Scientist: The target is a carboxymuconolactone decarboxylase family protein from Chitiniphilus.

Target sequence: MRRTPTTSFHDAAHDTYQALLATSATLARGVLGPRLIELVNLRISQINGCAYCVDMHARDLLAQGCDWQWVNSVVTWHEVDFYTEAERAALGWAEAVTTLARHGRDDAYAALLPHFDERARAELTFVAAVMNTWNRMAITLESQVARAPELPRPAR

Starting minibinder: MLTPLEQAKAAFDDVIRNRDDQSDARYVLQAFLDKYGDDDPDLDHEDLEILYYDYRYRYGDLRRR

A model of the two together, with the target as the first chain:
């Protein structure tokens, strides 16, 4: 049950919601590409515990053609060798941006340098920050997860 | 006569009404991006992406009865 059941935040603060959508759309058209963006988004959503966003990003990765094991392993990405060095660097940076822990932040940023130029590193940081914002909105305003028991089909 | 953006909205609404899996919306997005080039005057790609993200961040609410 939503805390304010008569109007969702999408409508109650429509102009602000639209501005955040536009920000996400701009990043989607940037240099990172939809696979990397959704990978990072999934990991951030797992850290923050956002059920709506975990479901959404995992399903989108499956629809893009990522296999179930690859998607399911993102929560434990350190323990497997399924991700490229660029993907691992992006995941580590996304975690650093999300937790803001002092230890390891400089190392996480340094790991980006062989794989991402200055524009890509800035866009990745924005992706991570924006996903944290979406997670906060969905969690605190209680976005509902629709039941959809069937797994997405692979991309055509 | 619907504009291309209105057609896209109708296609996303169809996914909500008639599909169990909101990931089919990605295929709708790709079909419109493929049909209309980056500079096509009939469909602004940023408007299309905004519509797609509106669908994604509302999906649970739109499917509630």

Colleague: All structures and binding outcomes here come from computed models, with nothing measured.

Scientist: Take binder glutamine 22 to histidine, in a loop, and arginine 58 to glutamate, in helix 3. Gln22 only grazes the target, while Arg58 packs on its His10 and Tyr17 and pairs with its Asp11. What happens?

Colleague: The candidate ranks about the same, so the start remains the baseline. Glu58 loses the salt bridge but hydrogen-bonds to target His10, and His22 bonds to target Glu150 and the Leu151 backbone. Gains and losses may cancel.

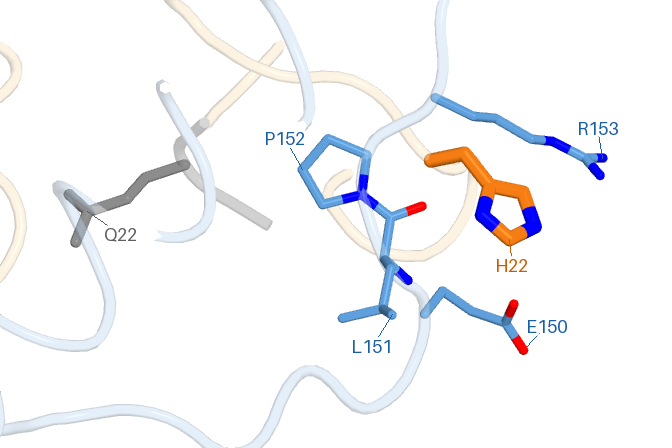
Glutamine 22 to histidine near target Glu150, Leu151 and Arg153, with the old binder overlaid on the new pose: old side chain gray, new orange, target residues blue. Dashes in these pictures mark polar contacts in a single prediction; the text goes by what most predictions agree on, which may be fewer bonds.

Scientist: What about glutamine 22 to leucine, aspartate 24 to glutamate and aspartate 54 to glycine? Loop residue Asp24 has no steady partner. Asp54, in helix 3, hydrogen-bonds to target Tyr17 and rests on Leu21.

Colleague: Predicted affinity is lower. Glu24 gains a salt bridge to target Arg153 and Leu22 makes little contact, but Gly54 keeps only its backbone bond to Tyr17. Losing that side chain is a plausible cost, especially as glycine tends to loosen helices.

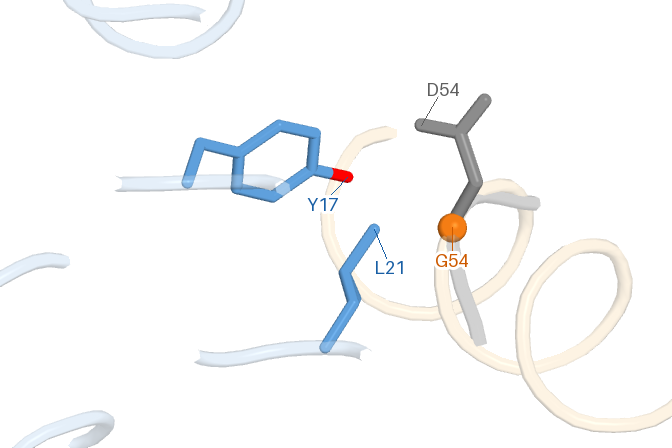
Aspartate 54 to glycine, beside target Tyr17 and Leu21.

Scientist: Consider aspartate 21 to asparagine, histidine 45 to phenylalanine and tyrosine 57 to glutamate. Loop residue Asp21 pairs with target Arg59. From helix 3, His45 bonds to target Arg29, and Tyr57 packs on target Met56 and Trp134.

Colleague: That ranks far worse, with no reliable binding pose. Putting a charge against those nonpolar side chains could be responsible, though all three substitutions disturb contacts.

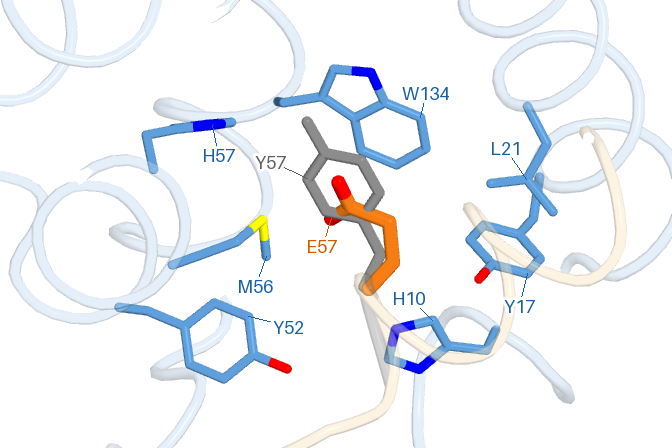
Tyrosine 57 to glutamate, among target His10, Met56 and Trp134.

Scientist: And tyrosine 27 to phenylalanine, glutamate 46 to glutamine and tyrosine 53 to phenylalanine? Tyr27, in helix 2, packs on target Ala63, Pro154 and Ala155 and bonds to nearby backbone. In helix 3, Glu46 skims the target, and Tyr53 covers its Ser24, Ala25 and Ala28.

Colleague: The calculation favors this candidate, which becomes the baseline. Both rings keep their packing, though Phe27 gives up the hydrogen bonds. Gln46 packs on target Ala25 and Arg29 and bonds to Thr26 and the Ala22 backbone. An amide can donate a hydrogen bond where a carboxylate cannot, which may explain the gain, but no substitution is isolated.

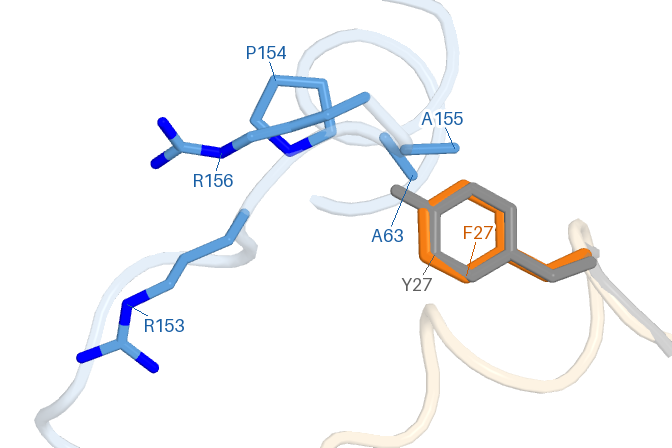
Tyrosine 27 to phenylalanine, near target Ala63, Pro154 and Ala155.

Scientist: Suppose we pair phenylalanine 27 to tyrosine, at that same patch, with arginine 56 to lysine. Arg56, in helix 3, forms salt bridges with target Glu38 and Asp60 and bonds to His57.

Colleague: Predicted affinity is essentially unchanged, and the baseline stays. Tyr27 regains a bond to the target's Arg153 backbone. Lys56 lets go of Glu38 and His57 but holds target Asp60 and Met56, so a simpler positive side chain seems adequate.

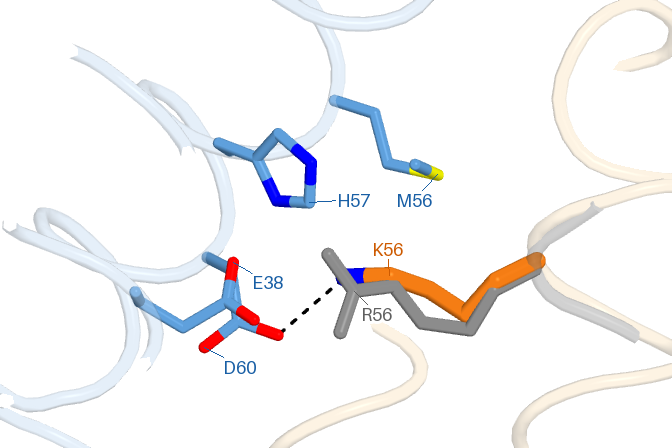
Arginine 56 to lysine, with target Glu38, Met56, His57 and Asp60.

Scientist: How about histidine 45 to phenylalanine, tyrosine 52 to phenylalanine and aspartate 54 to tryptophan, all in helix 3? The old residues touch target Arg29, Asp60 and the Tyr17–Leu21 patch, respectively.

Colleague: They are strongly disfavored by the calculation, and no dependable pose emerges. Phe52 lacks the hydroxyl that bonded to Asp60, and tryptophan may be too bulky beside Tyr17. The blame cannot be divided.

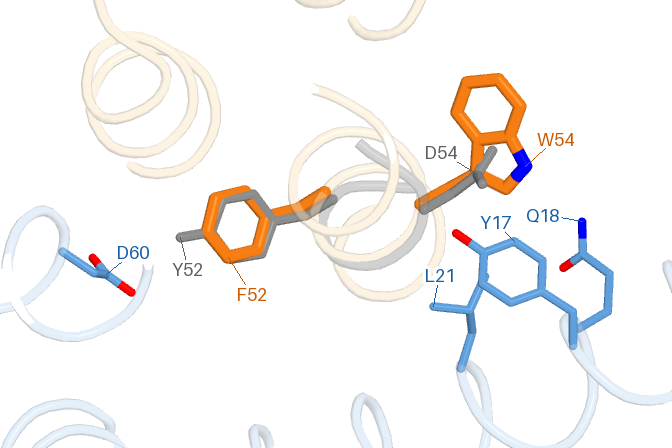
Aspartate 54 to tryptophan and tyrosine 52 to phenylalanine, near target Tyr17, Leu21 and Asp60.

Scientist: Take glutamine 46 to lysine, glutamate 49 to phenylalanine and phenylalanine 53 to isoleucine. All face the target helix carrying Ala25, with Gln46 hydrogen-bonded to it and Glu49 lying on its Ala25 and Arg29.

Colleague: This ranks worse. Phe49 adds target Ala28, but Ile53 trades that residue for Leu21, and Lys46 merely brushes target Arg29. Losing the glutamine's bonds and bringing like charges together probably hurts.

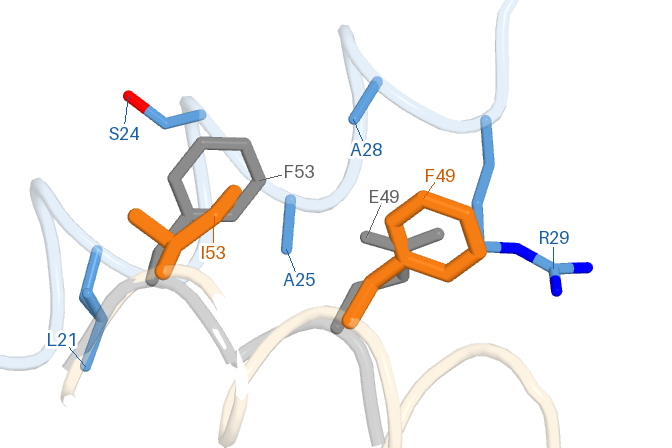
Phenylalanine 53 to isoleucine and glutamate 49 to phenylalanine, along target Leu21, Ala25, Ala28 and Arg29.

Scientist: What of glutamate 49 to serine, aspartate 61 to glutamate and arginine 65 to serine? Glu49 still covers target Ala25 and Arg29, Asp61 in helix 3 bonds to target His10, and terminal Arg65 is free.

Colleague: Predicted affinity drops. Ser49 reaches only Ala25, and Glu61 adds a bond to target Ser8 but approaches the negative Asp11. Thinner packing or repulsion could explain it. Ser65 stays unengaged.

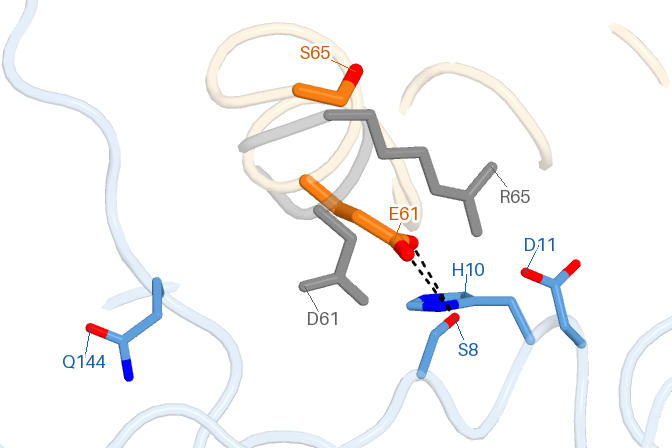
Aspartate 61 to glutamate and arginine 65 to serine, with target Ser8, His10 and Asp11.

Scientist: And glutamine 22 to methionine, glutamate 49 to leucine and phenylalanine 53 to tyrosine? Gln22 is hardly in contact, and the others lie over target Ala25.

Colleague: The calculation has no real preference, so the baseline holds. Met22 finds no partner, and Tyr53 packs as phenylalanine did, suggesting the hydroxyl matters little. Leu49 adds target Ala28, while binder His45 slips off target Arg29.

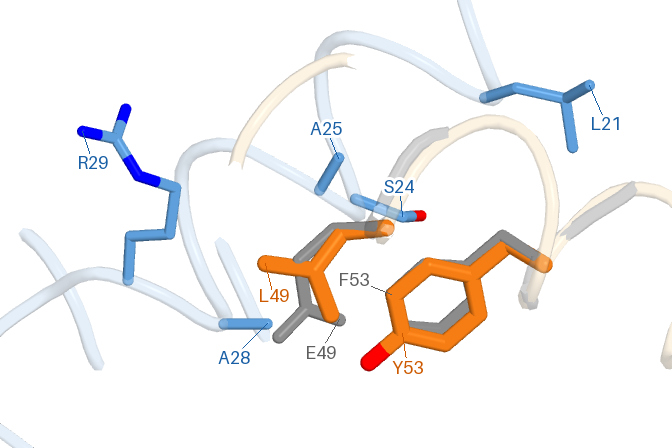
Phenylalanine 53 to tyrosine and glutamate 49 to leucine, over target Ser24, Ala25, Ala28 and Arg29.

Scientist: Consider glutamine 46 to isoleucine, aspartate 54 to phenylalanine and arginine 64 to asparagine. Gln46 bonds to target Ala22 and Thr26, and Asp54 to target Tyr17. Arg64, late in helix 3, has no stable contact.

Colleague: Predicted affinity is much lower, and the placement is uncertain. Two hydrogen-bonding side chains become nonpolar, probably leaving their target partners unsatisfied.

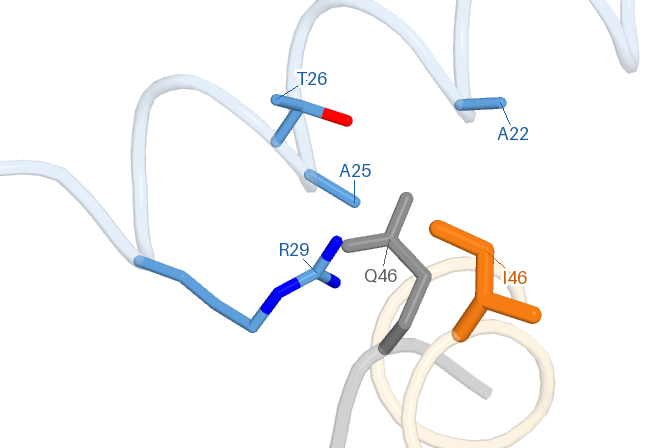
Glutamine 46 to isoleucine, facing target Ala22, Ala25, Thr26 and Arg29.

Scientist: What about arginine 58 to glutamate, tyrosine 59 to phenylalanine and arginine 64 to methionine? Arg58 pairs with target Asp11, Tyr59 bonds through its backbone to target Tyr52, and Arg64 is free.

Colleague: The candidate ranks far worse. Glu58 only packs on target His10, Phe59 scarcely reaches target Tyr52, and Met64 finds nothing. Binder Asp21 also loses target Arg59. Since Glu58 was tolerated earlier alongside His22, the charge reversal alone may not explain this.

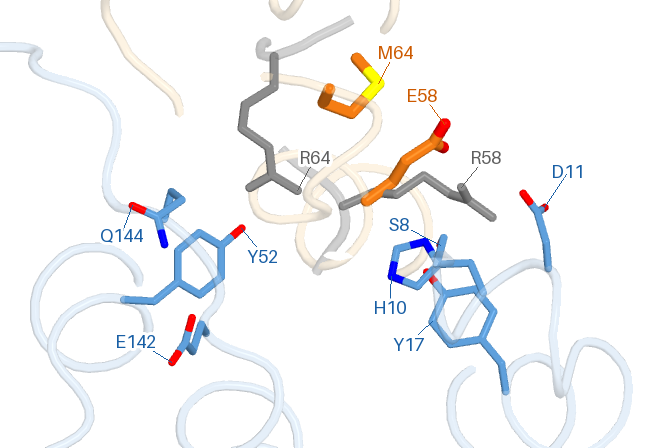
Arginine 58 to glutamate and arginine 64 to methionine, with target His10, Asp11 and Tyr17.

Scientist: In the loop, take aspartate 21 to tyrosine and serine 23 to methionine. Both old residues touch target Arg59 and Pro152, with Asp21 forming a salt bridge.

Colleague: It ranks level with the baseline, which stays. Tyr21 packs on target Ala148 and Pro149, Met23 disengages, and binder Gln22 bonds backbone to backbone with target Arg153. The loop appears able to swap one set of contacts for another.

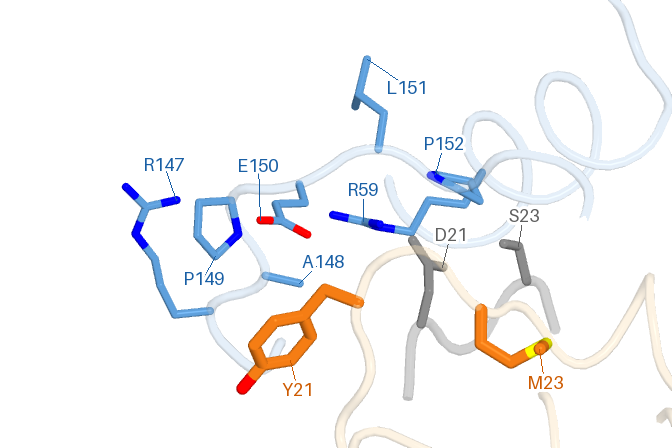
Aspartate 21 to tyrosine and serine 23 to methionine, near target Arg59, Ala148, Pro149 and Pro152.

Scientist: How does glutamate 49 to tyrosine fare with arginine 56 to lysine? Glu49 lies on target Ala25 and Arg29, and Arg56 pairs with target Glu38 and Asp60.

Colleague: Predicted affinity is higher, and both substitutions enter the baseline. Tyr49 spreads over target Ala25, Ala28 and Arg29, while Lys56 keeps Asp60. In the binder's loop, Gln22 gains target Arg153 and Asp21 loses target Arg59. Lys56 appeared earlier in a neutral candidate, so I suspect the ring, which suits a surface of small alanines. Still, Phe49 and Leu49 reached the same residues in candidates that did not improve.

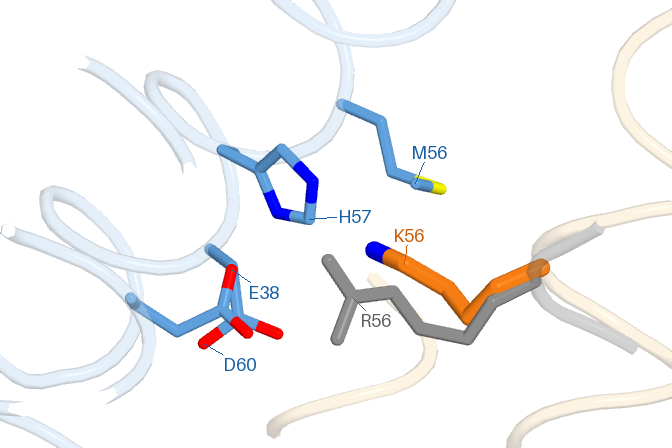
Arginine 56 to lysine, beside target Glu38, Met56, His57 and Asp60.

Scientist: And aspartate 20 to glutamate with arginine 26 to tyrosine? Loop residue Asp20 is unengaged. Arg26, in helix 2, pairs with target Asp60 and packs on Ala63 and Gln64.

Colleague: The ranking hardly moves, and neither is kept. Glu20 stays free, and Tyr26 retains Ala63 and Gln64 without the salt bridge. Binder Asp21 recovers target Arg59, and binder Asp24 is no longer close to the like-charged Asp60, which may compensate.

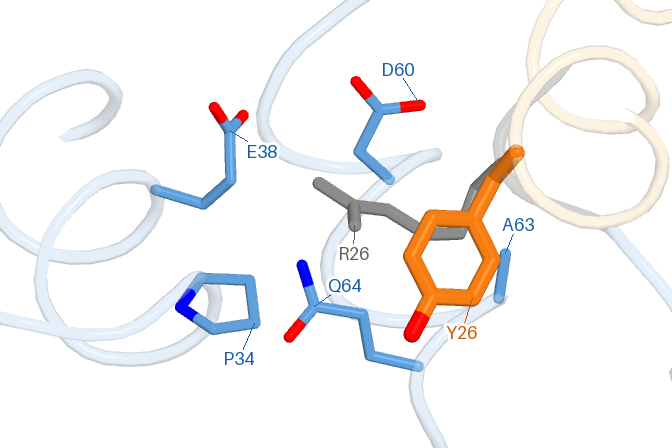
Arginine 26 to tyrosine, near target Asp60, Ala63 and Gln64.

Scientist: What about aspartate 54 to leucine and glycine 60 to serine, in helix 3? Asp54 bonds to target Tyr17, and Gly60 lightly touches target Tyr52 and Gln144.

Colleague: The calculation heavily disfavors them and yields no convincing pose. Leucine is near aspartate in size, so lost polarity may matter beyond bulk, although Ser60 could also crowd the site.

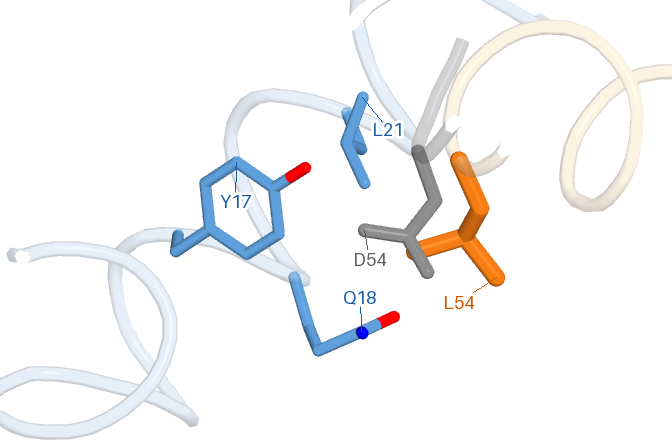
Aspartate 54 to leucine, with target Tyr17, Gln18 and Leu21.

Scientist: Take glutamine 22 to isoleucine, aspartate 24 to glutamate and arginine 26 to tyrosine. Gln22 lies on target Glu150 and Arg153, Asp24 sits near target Asp60, and Arg26 pairs with that same residue.

Colleague: Predicted affinity is about the same, leaving the baseline in place. Ile22 packs on target Met56, Glu24 pairs with target Arg156, and Tyr26 again holds target Ala63 and Gln64. This region seems to have several comparable arrangements.

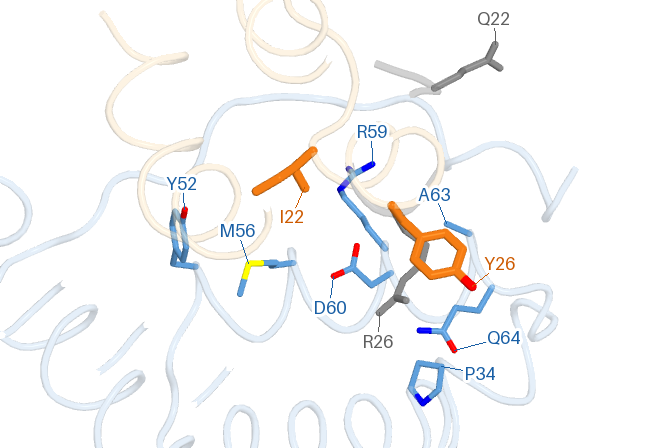
Arginine 26 to tyrosine and glutamine 22 to isoleucine, among target Met56, Asp60, Ala63 and Gln64.

Scientist: Consider phenylalanine 53 to tryptophan, aspartate 54 to methionine and lysine 56 to leucine. The old residues respectively cover target Ala25, bond to target Tyr17 and pair with target Asp60.

Colleague: That ranks much worse, without a trustworthy pose. Removing a hydrogen bond and a salt bridge while enlarging the ring offers several possible causes.

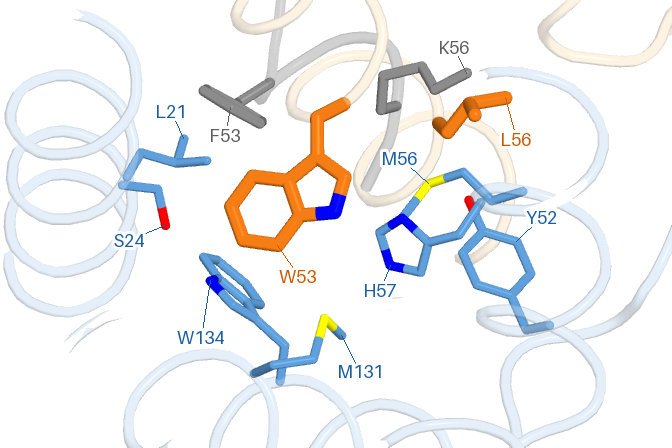
Phenylalanine 53 to tryptophan and lysine 56 to leucine, with target Leu21, Ser24, Met56 and Trp134.

Scientist: And arginine 26 to glutamine, isoleucine 50 to valine and tyrosine 52 to lysine? Binder Arg26 and Tyr52 both engage target Asp60, while Ile50, in helix 3, packs on target Leu21 and Ala22.

Colleague: Predicted affinity falls sharply, and the binder shifts. Gln26 and Lys52 make no lasting contact, and Val50 keeps only Ala22. Since Arg26 was replaceable by tyrosine, the losses at 50 and 52 may matter more.

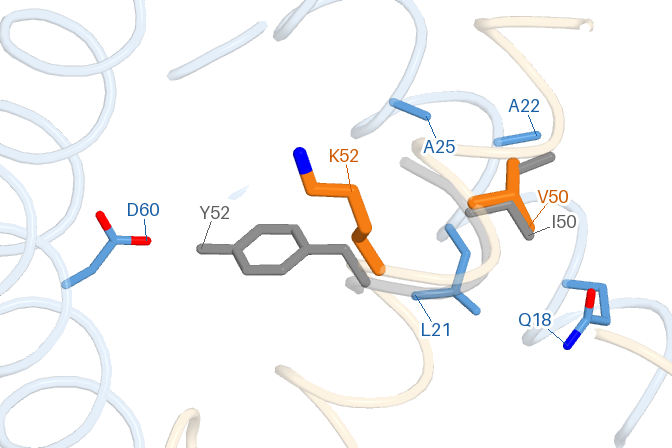
Isoleucine 50 to valine and tyrosine 52 to lysine, near target Leu21, Ala22 and Asp60.

Scientist: How about aspartate 21 to serine, lysine 56 to proline and arginine 64 to tyrosine? Asp21 now rests on target Ala148 and Glu150, Lys56 pairs with target Asp60, and Arg64 lies near the like-charged target Arg2.

Colleague: This is strongly disfavored by the calculation, and the pose moves. Ser21 and Tyr64 have no steady partners. Pro56 still touches target Met56 but loses the salt bridge and probably distorts helix 3, as binder Asp54, Tyr57 and Arg58 each lose a contact.

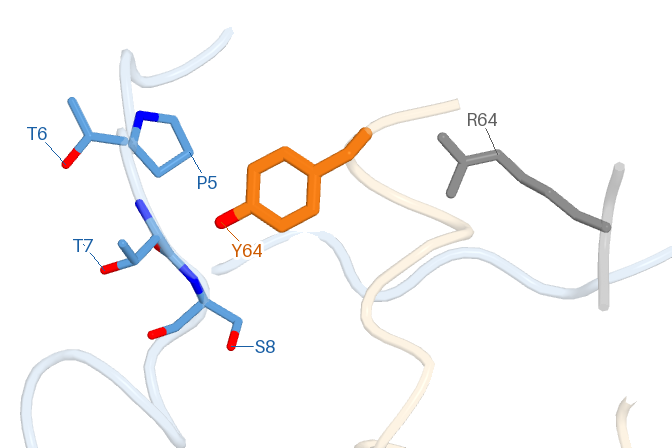
Arginine 64 to tyrosine near target Pro5, Thr6, Thr7 and Ser8, with the old binder overlaid on the new pose.

Scientist: Which design comes out best overall?

Colleague: The baseline carrying Phe27, Gln46, Tyr49, Phe53 and Lys56. It ranks far better than the start, and its predicted interface is confident.

Final sequence: MLTPLEQAKAAFDDVIRNRDDQSDARFVLQAFLDKYGDDDPDLDHQDLYILYFDYKYRYGDLRRR

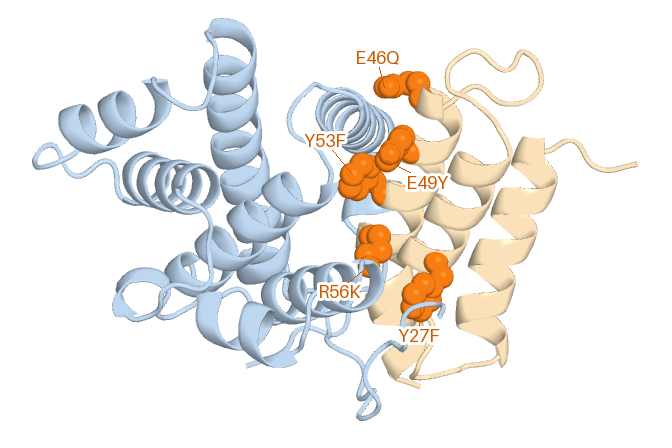
The whole final complex, with the target pale blue, the binder pale orange and side chains that differ from the start as orange spheres.

Scientist: So what does this target want from a binder?

Colleague: The predictions favor an intact helix 3 that combines packing with well-placed polar groups. Along the target helix from Leu21 to Arg29, they favor binder glutamine at 46, tyrosine at 49, isoleucine at 50, and phenylalanine or tyrosine at 53. Binder Asp54 is best left bonded to target Tyr17, since every candidate replacing it ranks worse, though always with other substitutions.

Target Asp60 appears to want the hydroxyl of binder Tyr52 and a lysine or arginine at 56. The favored designs also keep binder Tyr57 against target Met56 and Trp134, Arg58 beside target Asp11, and an aromatic ring at 27 against target Ala63 and Pro154. Binder positions 20 to 26 look more forgiving.

As far as these combined substitutions show, the things to avoid are glycine or nonpolar side chains at 54, lysine or isoleucine at 46, a small residue at 49, a negative charge at 57, and leucine or proline at 56.